Researcher: The target is the archaeal H/ACA RNA-protein complex protein Gar1: MDFLGKVTEITTDGRLIVQCSEAPEIGAFVFDSGQNRMGIVKRVFGPVSAPYASVETRAAATDQMIGTNLYTKGGKQHGKDKGRSRRD

The starting antibody Fv is: VH: QVQLVQSGAEVKKPGSSVKVSCKASGGTFSDYDMHWVRQAPGQGLEWMGGIDPEYGMADYNQRFKGRVTITADESTSTAYMELSSLRSEDTAVYYCARGGYPGLSRGLLAYWGQGTLVTVSS VL: DIVMTQTPLSLSVTPGQPASISCRSSQSLLYSNSIHALHWYLQKPGQSPQLLIYFASTRASGVPDRFSGSGSGTDFTLKISRVEAEDVGVYYCMQLYQSPKTFGQGTKLEIK

Backbone model:
Amino acid sequence: MDFLGKVTEITTDGRLIVQCSEAPEIGAFVFDSGQNRMGIVKRVFGPVSAPYASVETRAAATDQMIGTNLYTKGGKQHGKDKGRSRRD
Amino acid sequence: QVQLVQSGAEVKKPGSSVKVSCKASGGTFSDYDMHWVRQAPGQGLEWMGGIDPEYGMADYNQRFKGRVTITADESTSTAYMELSSLRSEDTAVYYCARGGYPGLSRGLLAYWGQGTLVTVSS
Amino acid sequence: DIVMTQTPLSLSVTPGQPASISCRSSQSLLYSNSIHALHWYLQKPGQSPQLLIYFASTRASGVPDRFSGSGSGTDFTLKISRVEAEDVGVYYCMQLYQSPKTFGQGTKLEIK
Repeated sequence: MDFLGKVTEITTDGRLIVQCSEAPEIGAFVFDSGQNRMGIVKRVFGPVSAPYASVETRAAATDQMIGTNLYTKGGKQHGKDKGRSRRD
Repeated sequence: QVQLVQSGAEVKKPGSSVKVSCKASGGTFSDYDMHWVRQAPGQGLEWMGGIDPEYGMADYNQRFKGRVTITADESTSTAYMELSSLRSEDTAVYYCARGGYPGLSRGLLAYWGQGTLVTVSS
Repeated sequence: DIVMTQTPLSLSVTPGQPASISCRSSQSLLYSNSIHALHWYLQKPGQSPQLLIYFASTRASGVPDRFSGSGSGTDFTLKISRVEAEDVGVYYCMQLYQSPKTFGQGTKLEIK
């Protein structure tokens, strides 16, 4: 797993804001250190030298997640889209 | 309220395979990973692996690599564990378990099925 | 793999007396946000395991307050302030810090 960054805050709509060292790919799968999937990178924003990622979580986010390190596996959602359709 | 109902007990011969099912009800099936844990008679708990049912991504205990396959069918809210090349040491109760707690707690094994006894008789 | 070591492996307690179970991990379970990825389960006779304590000290829903957890780093303790007959079973610690998820060997609690 590749280091993504540290959770700095949770938005009012429940997404994680992650301070990164390098910009991740939109749609990348996001994991905790135990390889539990936490969500998907939804947006990347901020300065090129200090990017931030917005992570859409699988289940409700909680303040416990602030300060945790998150990871990617270098993979991402594949196929036609991320809408209601599922890819195996 | 989350409920996990497993398929019934099985008796298998060495060298064969077994496939145990776990049907989930209550809550959203794809929000949490489904995990498999086994317990040999008189022994402790052993995590075998888990699956993200939304994307079909599985994580396996290296101890079972090559023999265990974990799958999920979102349309039926059912997860499966198949163990191949069965040996007498694989005689155990097999549990499915899933999360249901938010945040960092989503990886917890919060809800458990009733267990499925698999007996491998030589 | 993170090895989880429980002591004692068996204990017999007079009803109403306290009980204490130790769990030691082969490496720190401390997340970067100061939360410990150490959890406790109880398996009552003939039943599936049930979550008892998570993040070292937080009781799961419906767990009586006579159960408490503590510890940090690699050393964790589950305490039962006054053992009752319904507390009989096998107690397991589990780590969620890294894959594979691993359990301790179990501690069997019996009533004298």

All structures and binding effects here are computed predictions, not measurements.

Numbering sequentially along each chain, with HC and LC marking the antibody's heavy and light chains, the first candidate is HC D31E. What does it do?

Modeller: HC D31, in CDR-H1, only grazes target R58 and A59. With glutamate, the modelled interaction is essentially unchanged, so the start remains the running best. HC E31 hydrogen-bonds to target R58 through its backbone, which suggests the longer side chain adds little.

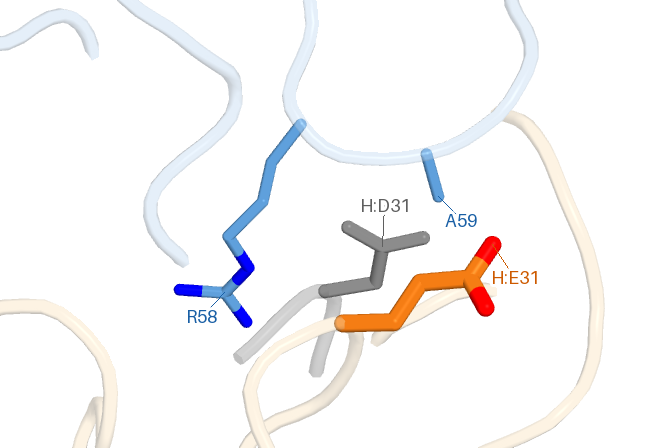
HC D31E beside target R58 and A59, with the old side chain gray, the new one orange and target residues blue. Throughout, dashed lines are the polar contacts of just the one model drawn; the text goes by what most predictions agree on, which may be fewer bonds.

Researcher: What about LC S99T, in CDR-L3?

Modeller: The serine rests against target Q35. Threonine is predicted to diminish binding. This candidate cannot be placed reliably, so its contacts are unknown, but the extra methyl group may crowd a close fit.

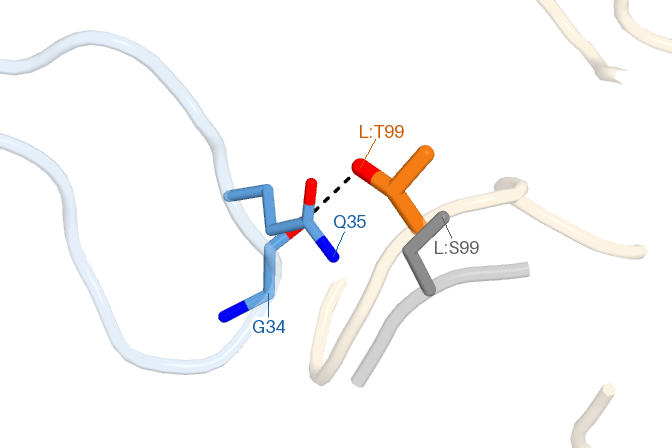
LC S99T with target G34 and Q35.

Researcher: And LC K101Y, in the same loop?

Modeller: The lysine hydrogen-bonds to target N36. The modelled interaction gets much weaker with tyrosine, and no dependable pose emerges. A rigid aromatic ring may not fit where a slender, flexible lysine does.

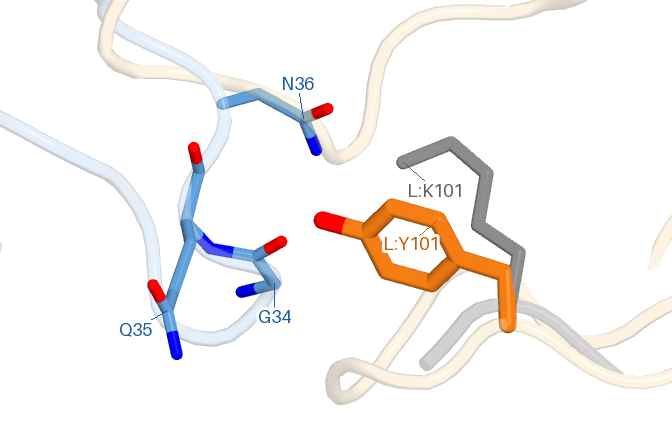
LC K101Y laid onto the earlier design's pose, near target G34, Q35 and N36.

Researcher: How does HC E54W fare in CDR-H2?

Modeller: HC E54 forms a salt bridge with target R37. Tryptophan is predicted to diminish binding sharply. The resulting geometry is uncertain, but a large neutral ring cannot supply the negative charge that complements the arginine, which is the likely cost.

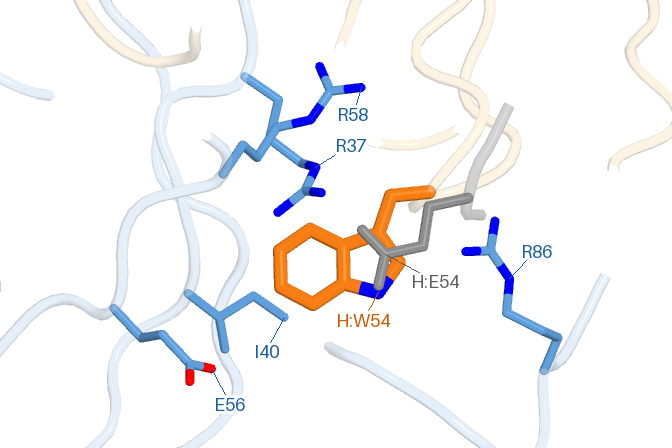
HC E54W laid onto the earlier design's pose, near target R37, I40 and R58.

Researcher: What happens with HC D33Q?

Modeller: This CDR-H1 aspartate is salt-bridged to target R58. Glutamine makes the modelled interaction far weaker and leaves the binding arrangement unresolved. An amide can still form hydrogen bonds, but it is uncharged and this side chain is longer, so either difference could spoil the pairing.

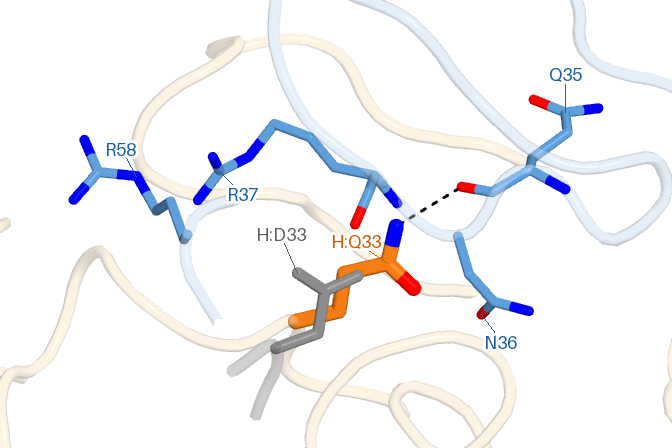
HC D33Q with target N36, R37 and R58.

Researcher: What does HC G103L do in CDR-H3?

Modeller: The glycine makes a backbone-to-backbone hydrogen bond with target A60. Leucine is predicted to boost binding greatly, and this candidate becomes the running best. HC L103 nestles against target M38, T57, A59 and A61. Elsewhere, HC Y101 now touches target A59, and LC N33 gains packing and a backbone hydrogen bond with target I66, while HC M57 loses contact with target R37. The likely reason is that leucine buries a largely nonpolar patch that glycine, having no side chain, leaves uncovered.

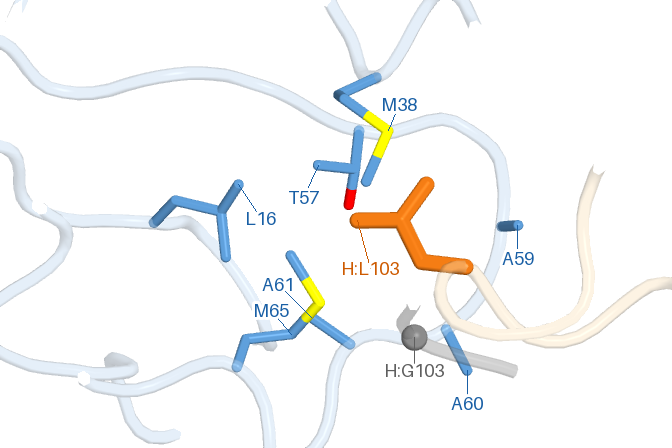
HC G103L among target M38, T57, A59, A60 and A61.

Researcher: With that leucine carried forward, what about LC Y31V?

Modeller: LC Y31, in CDR-L1, hydrogen-bonds to target D32 and lies against both it and target T68. The modelled interaction becomes much weaker. Valine only skims target S33, G67, T68 and N69, and LC N33 loses its packing against target I66, although HC D52 gains some against target R37. Valine probably lacks both the ring's reach and the hydroxyl that suits an aspartate.

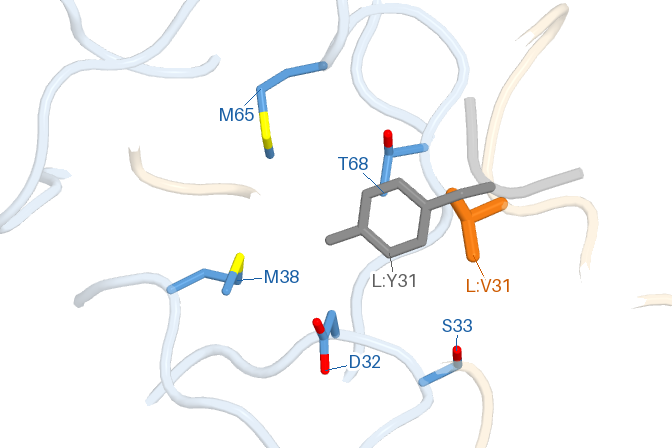
LC Y31V with target D32, S33 and T68.

Researcher: Next is HC P102V, in CDR-H3.

Modeller: The proline makes only glancing contact with target A59. Predicted binding stays about level, and the running best keeps proline. Valine brushes target A59 and A60, while HC Y101 slips off target A59. Neither side chain buries much here, which may explain the indifference.

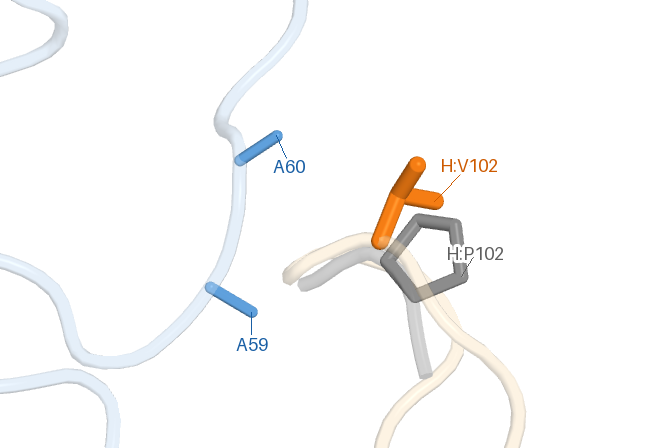
HC P102V beside target A59 and A60.

Researcher: And HC L104P, further along that loop?

Modeller: HC L104 sits against target Q64 and M65, both helical residues. Proline is predicted to diminish binding severely, with no trustworthy pose to inspect. It removes leucine's reach and constrains the backbone, so it may both lose packing and distort the loop next to HC L103.

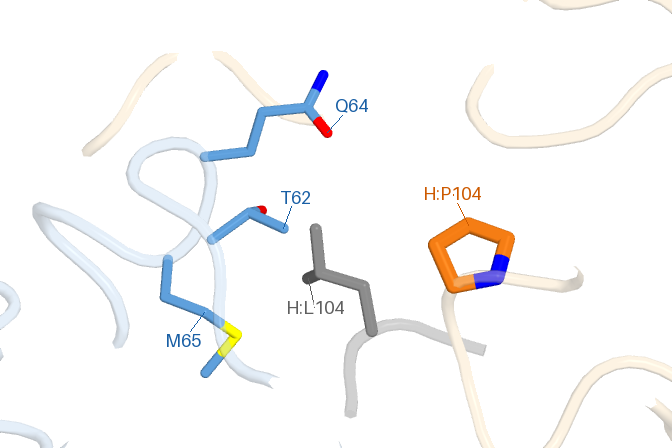
HC L104P laid onto the earlier design's pose, near target T62, Q64 and M65.

Researcher: What does HC E54W do now that HC L103 is present?

Modeller: The glutamate still pairs with target R37 in the running best. Once more the modelled interaction gets far weaker, and the placement is uncertain. Better packing in CDR-H3 apparently does not make up for trading this charge for a bulky ring.

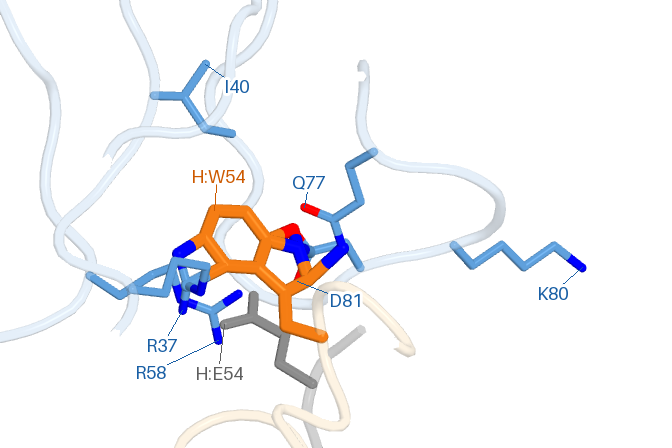
HC E54W with target R37, I40, Q77 and K80.

Researcher: How about HC R106I, in CDR-H3?

Modeller: In the starting design, this arginine hydrogen-bonds to the backbone of target M38, A59 and A60, but in the running best it merely grazes target A59. The modelled interaction gets stronger with isoleucine, and the mutation joins the running best. HC I106 packs against target R58. Plausibly, it replaces an underused positive charge near that arginine with a nonpolar group that suits the hydrocarbon stretch of its side chain.

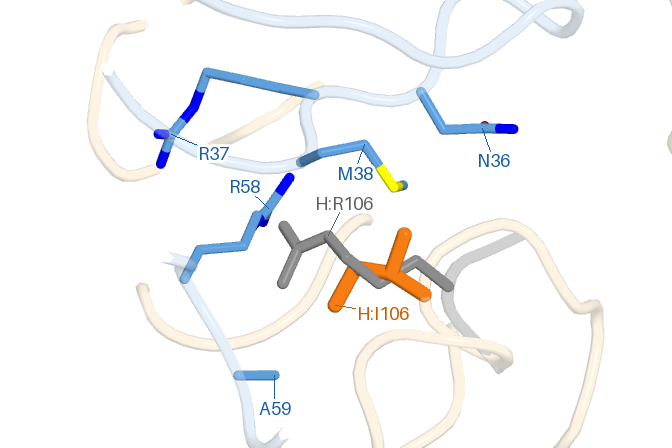
HC R106I near target R37, M38, R58 and A59.

Researcher: On that background, what does LC S32R do?

Modeller: This CDR-L1 serine hydrogen-bonds to the backbone of target Q64 and touches target T68. Arginine is predicted to diminish binding greatly, even though it keeps those contacts. HC L103 loses its packing against target A59 and its backbone bond to target A60, and LC N33 exchanges its backbone-to-backbone bond with target I66 for another kind of hydrogen bond. HC D52 and HC I106 gain packing against target R37 and N36, respectively. The long, charged side chain may shift the whole fit at the expense of CDR-H3.

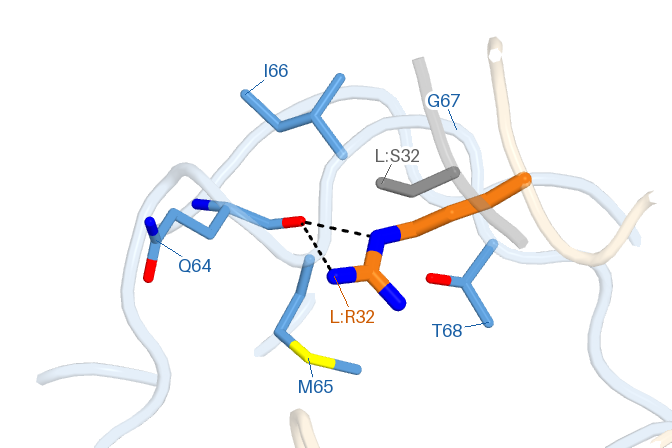
LC S32R alongside target Q64, I66 and T68.

Researcher: What comes of LC L96S, in CDR-L3?

Modeller: The leucine scarcely reaches target G34 and N36. Serine is predicted to boost binding, making this candidate the running best. It touches the same residues just as lightly, and LC K101 loses its hydrogen bond to target N36, so the contacts do not explain the gain. That bond does appear dispensable, which points toward bulk or lost charge as the trouble with LC K101Y.

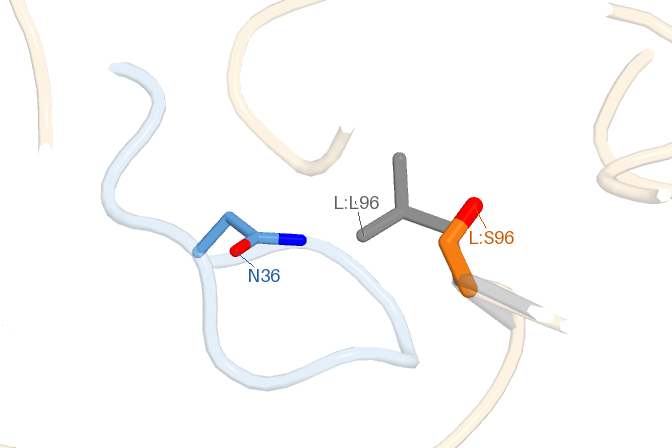
LC L96S beside target N36.

Researcher: Keeping that serine, what about its neighbour, LC Y97N?

Modeller: LC Y97 leans on target S33, and its backbone hydrogen-bonds to target S33 and G34. Asparagine gives a weaker modelled interaction. The backbone bonds survive, but the packing goes. HC Y101 and HC P102 also come away from target A60, and HC L103 from target L16. New contacts with target R37, R58 and M65 apparently do not compensate. The ring may help seat the antibody in a way that backbone bonds alone cannot.

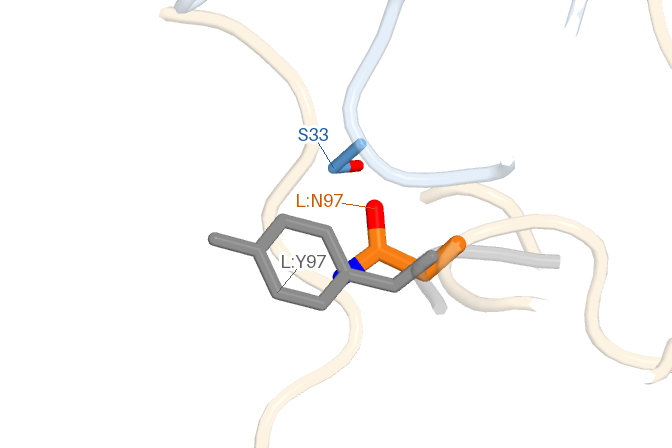
LC Y97N beside target S33.

Researcher: What is the prediction for HC D33E?

Modeller: The aspartate still holds its salt bridge to target R58. With glutamate the modelled interaction gets much weaker, and no reliable arrangement is found. Glutamate keeps the charge and glutamine removes it, yet both add a methylene and both fare badly. That suggests the site needs aspartate's short reach, and that charge alone is not enough.

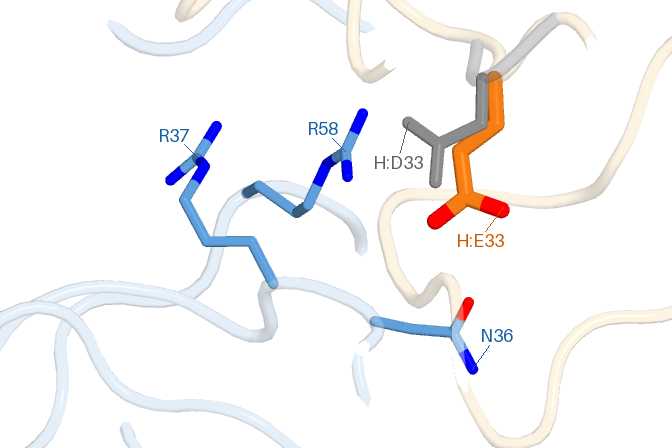
HC D33E laid onto the earlier design's pose, near target N36, R37 and R58.

Researcher: And LC Q98N, in CDR-L3?

Modeller: The glutamine only brushes target S33 and G34. Shortening it is predicted to diminish binding steeply. Asparagine makes similarly faint contact, but LC Y97 loses its packing against target S33, as does HC L103 against target L16. The effect may be indirect, through loop shape, though these changes hardly account for its size.

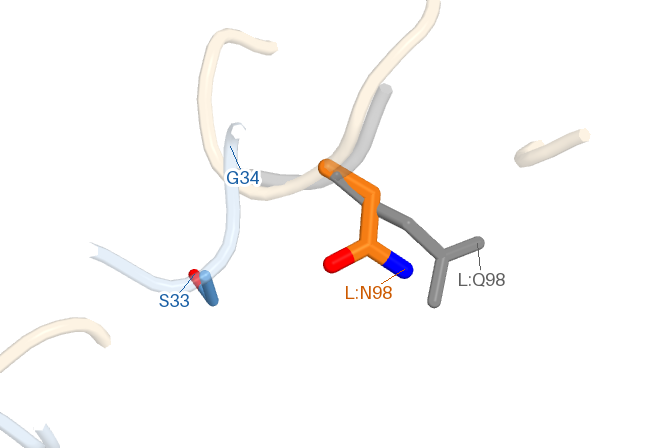
LC Q98N with target S33 and G34.

Researcher: How does HC L104F compare?

Modeller: The leucine still lies against target Q64 and M65. The modelled interaction gets weaker, so leucine stays. Phenylalanine meets target T62 instead, while HC L103 loses target M65 and HC I106 loses target M38. HC Y55 gains contact with target I40, and LC K101 regains its bond to target N36. Taken with the proline result, this suggests that leucine's particular shape matters more than simply being nonpolar.

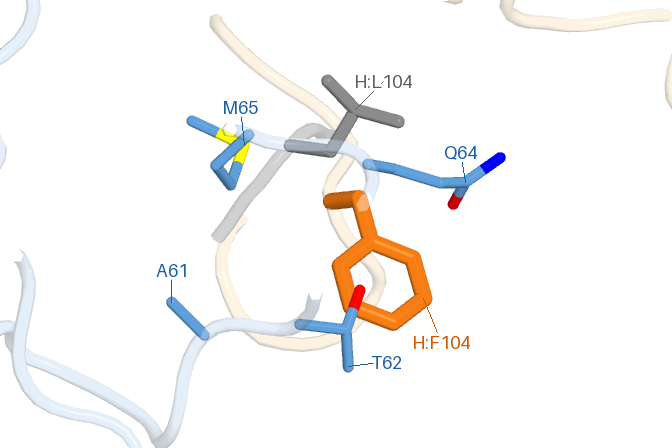
HC L104F near target T62, Q64 and M65.

Researcher: Which design is best overall?

Modeller: It carries HC G103L, HC R106I and LC L96S. Its modelled interaction is far stronger than that of the start, and its interface is predicted with confidence. Its sequence is: VH: QVQLVQSGAEVKKPGSSVKVSCKASGGTFSDYDMHWVRQAPGQGLEWMGGIDPEYGMADYNQRFKGRVTITADESTSTAYMELSSLRSEDTAVYYCARGGYPLLSIGLLAYWGQGTLVTVSS VL: DIVMTQTPLSLSVTPGQPASISCRSSQSLLYSNSIHALHWYLQKPGQSPQLLIYFASTRASGVPDRFSGSGSGTDFTLKISRVEAEDVGVYYCMQSYQSPKTFGQGTKLEIK

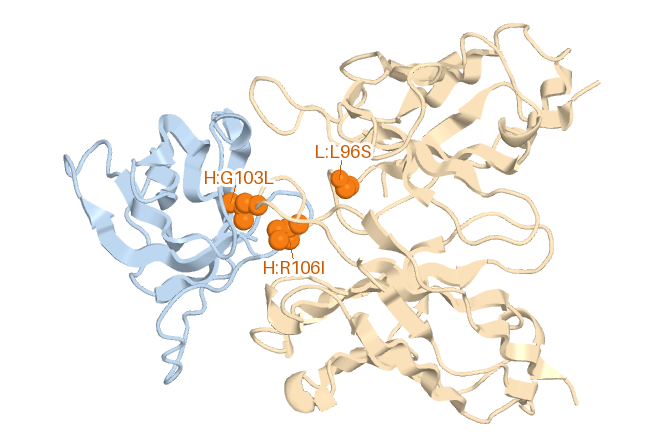
The whole final complex, with the target pale blue, the binder pale orange and the side chains at HC G103L, HC R106I and LC L96S as orange spheres.

Researcher: So what does Gar1 want from a binder?

Modeller: The predictions favor acidic side chains facing target R37 and R58: a short aspartate at HC 33 for R58, glutamate at HC 54 for R37, and HC D52 bridging both. Nearby, HC Y55 and HC M57 cover target F29, although no candidate tests them or HC D52.

In CDR-H3, they favor aliphatic side chains. HC L103 brings the largest predicted gain and ends up against target L16, M38, T57, A59, A61 and M65. HC L104 fits target Q64 and M65, and HC I106 meets target M38 and R58.

On the light chain, they favor tyrosines at LC 31 and LC 97, against target D32 and S33, and small serines at LC 32, LC 96 and LC 99. LC Q98 and LC K101 are worth keeping despite little direct contact.

The predictions argue against lengthening HC D33, putting tryptophan at HC 54, using proline or phenylalanine at HC 104, shrinking those light-chain tyrosines, or enlarging LC S32 or LC S99. HC 31 and HC 102 tolerate the mutations tried, but elsewhere even a single methylene can carry a large predicted cost.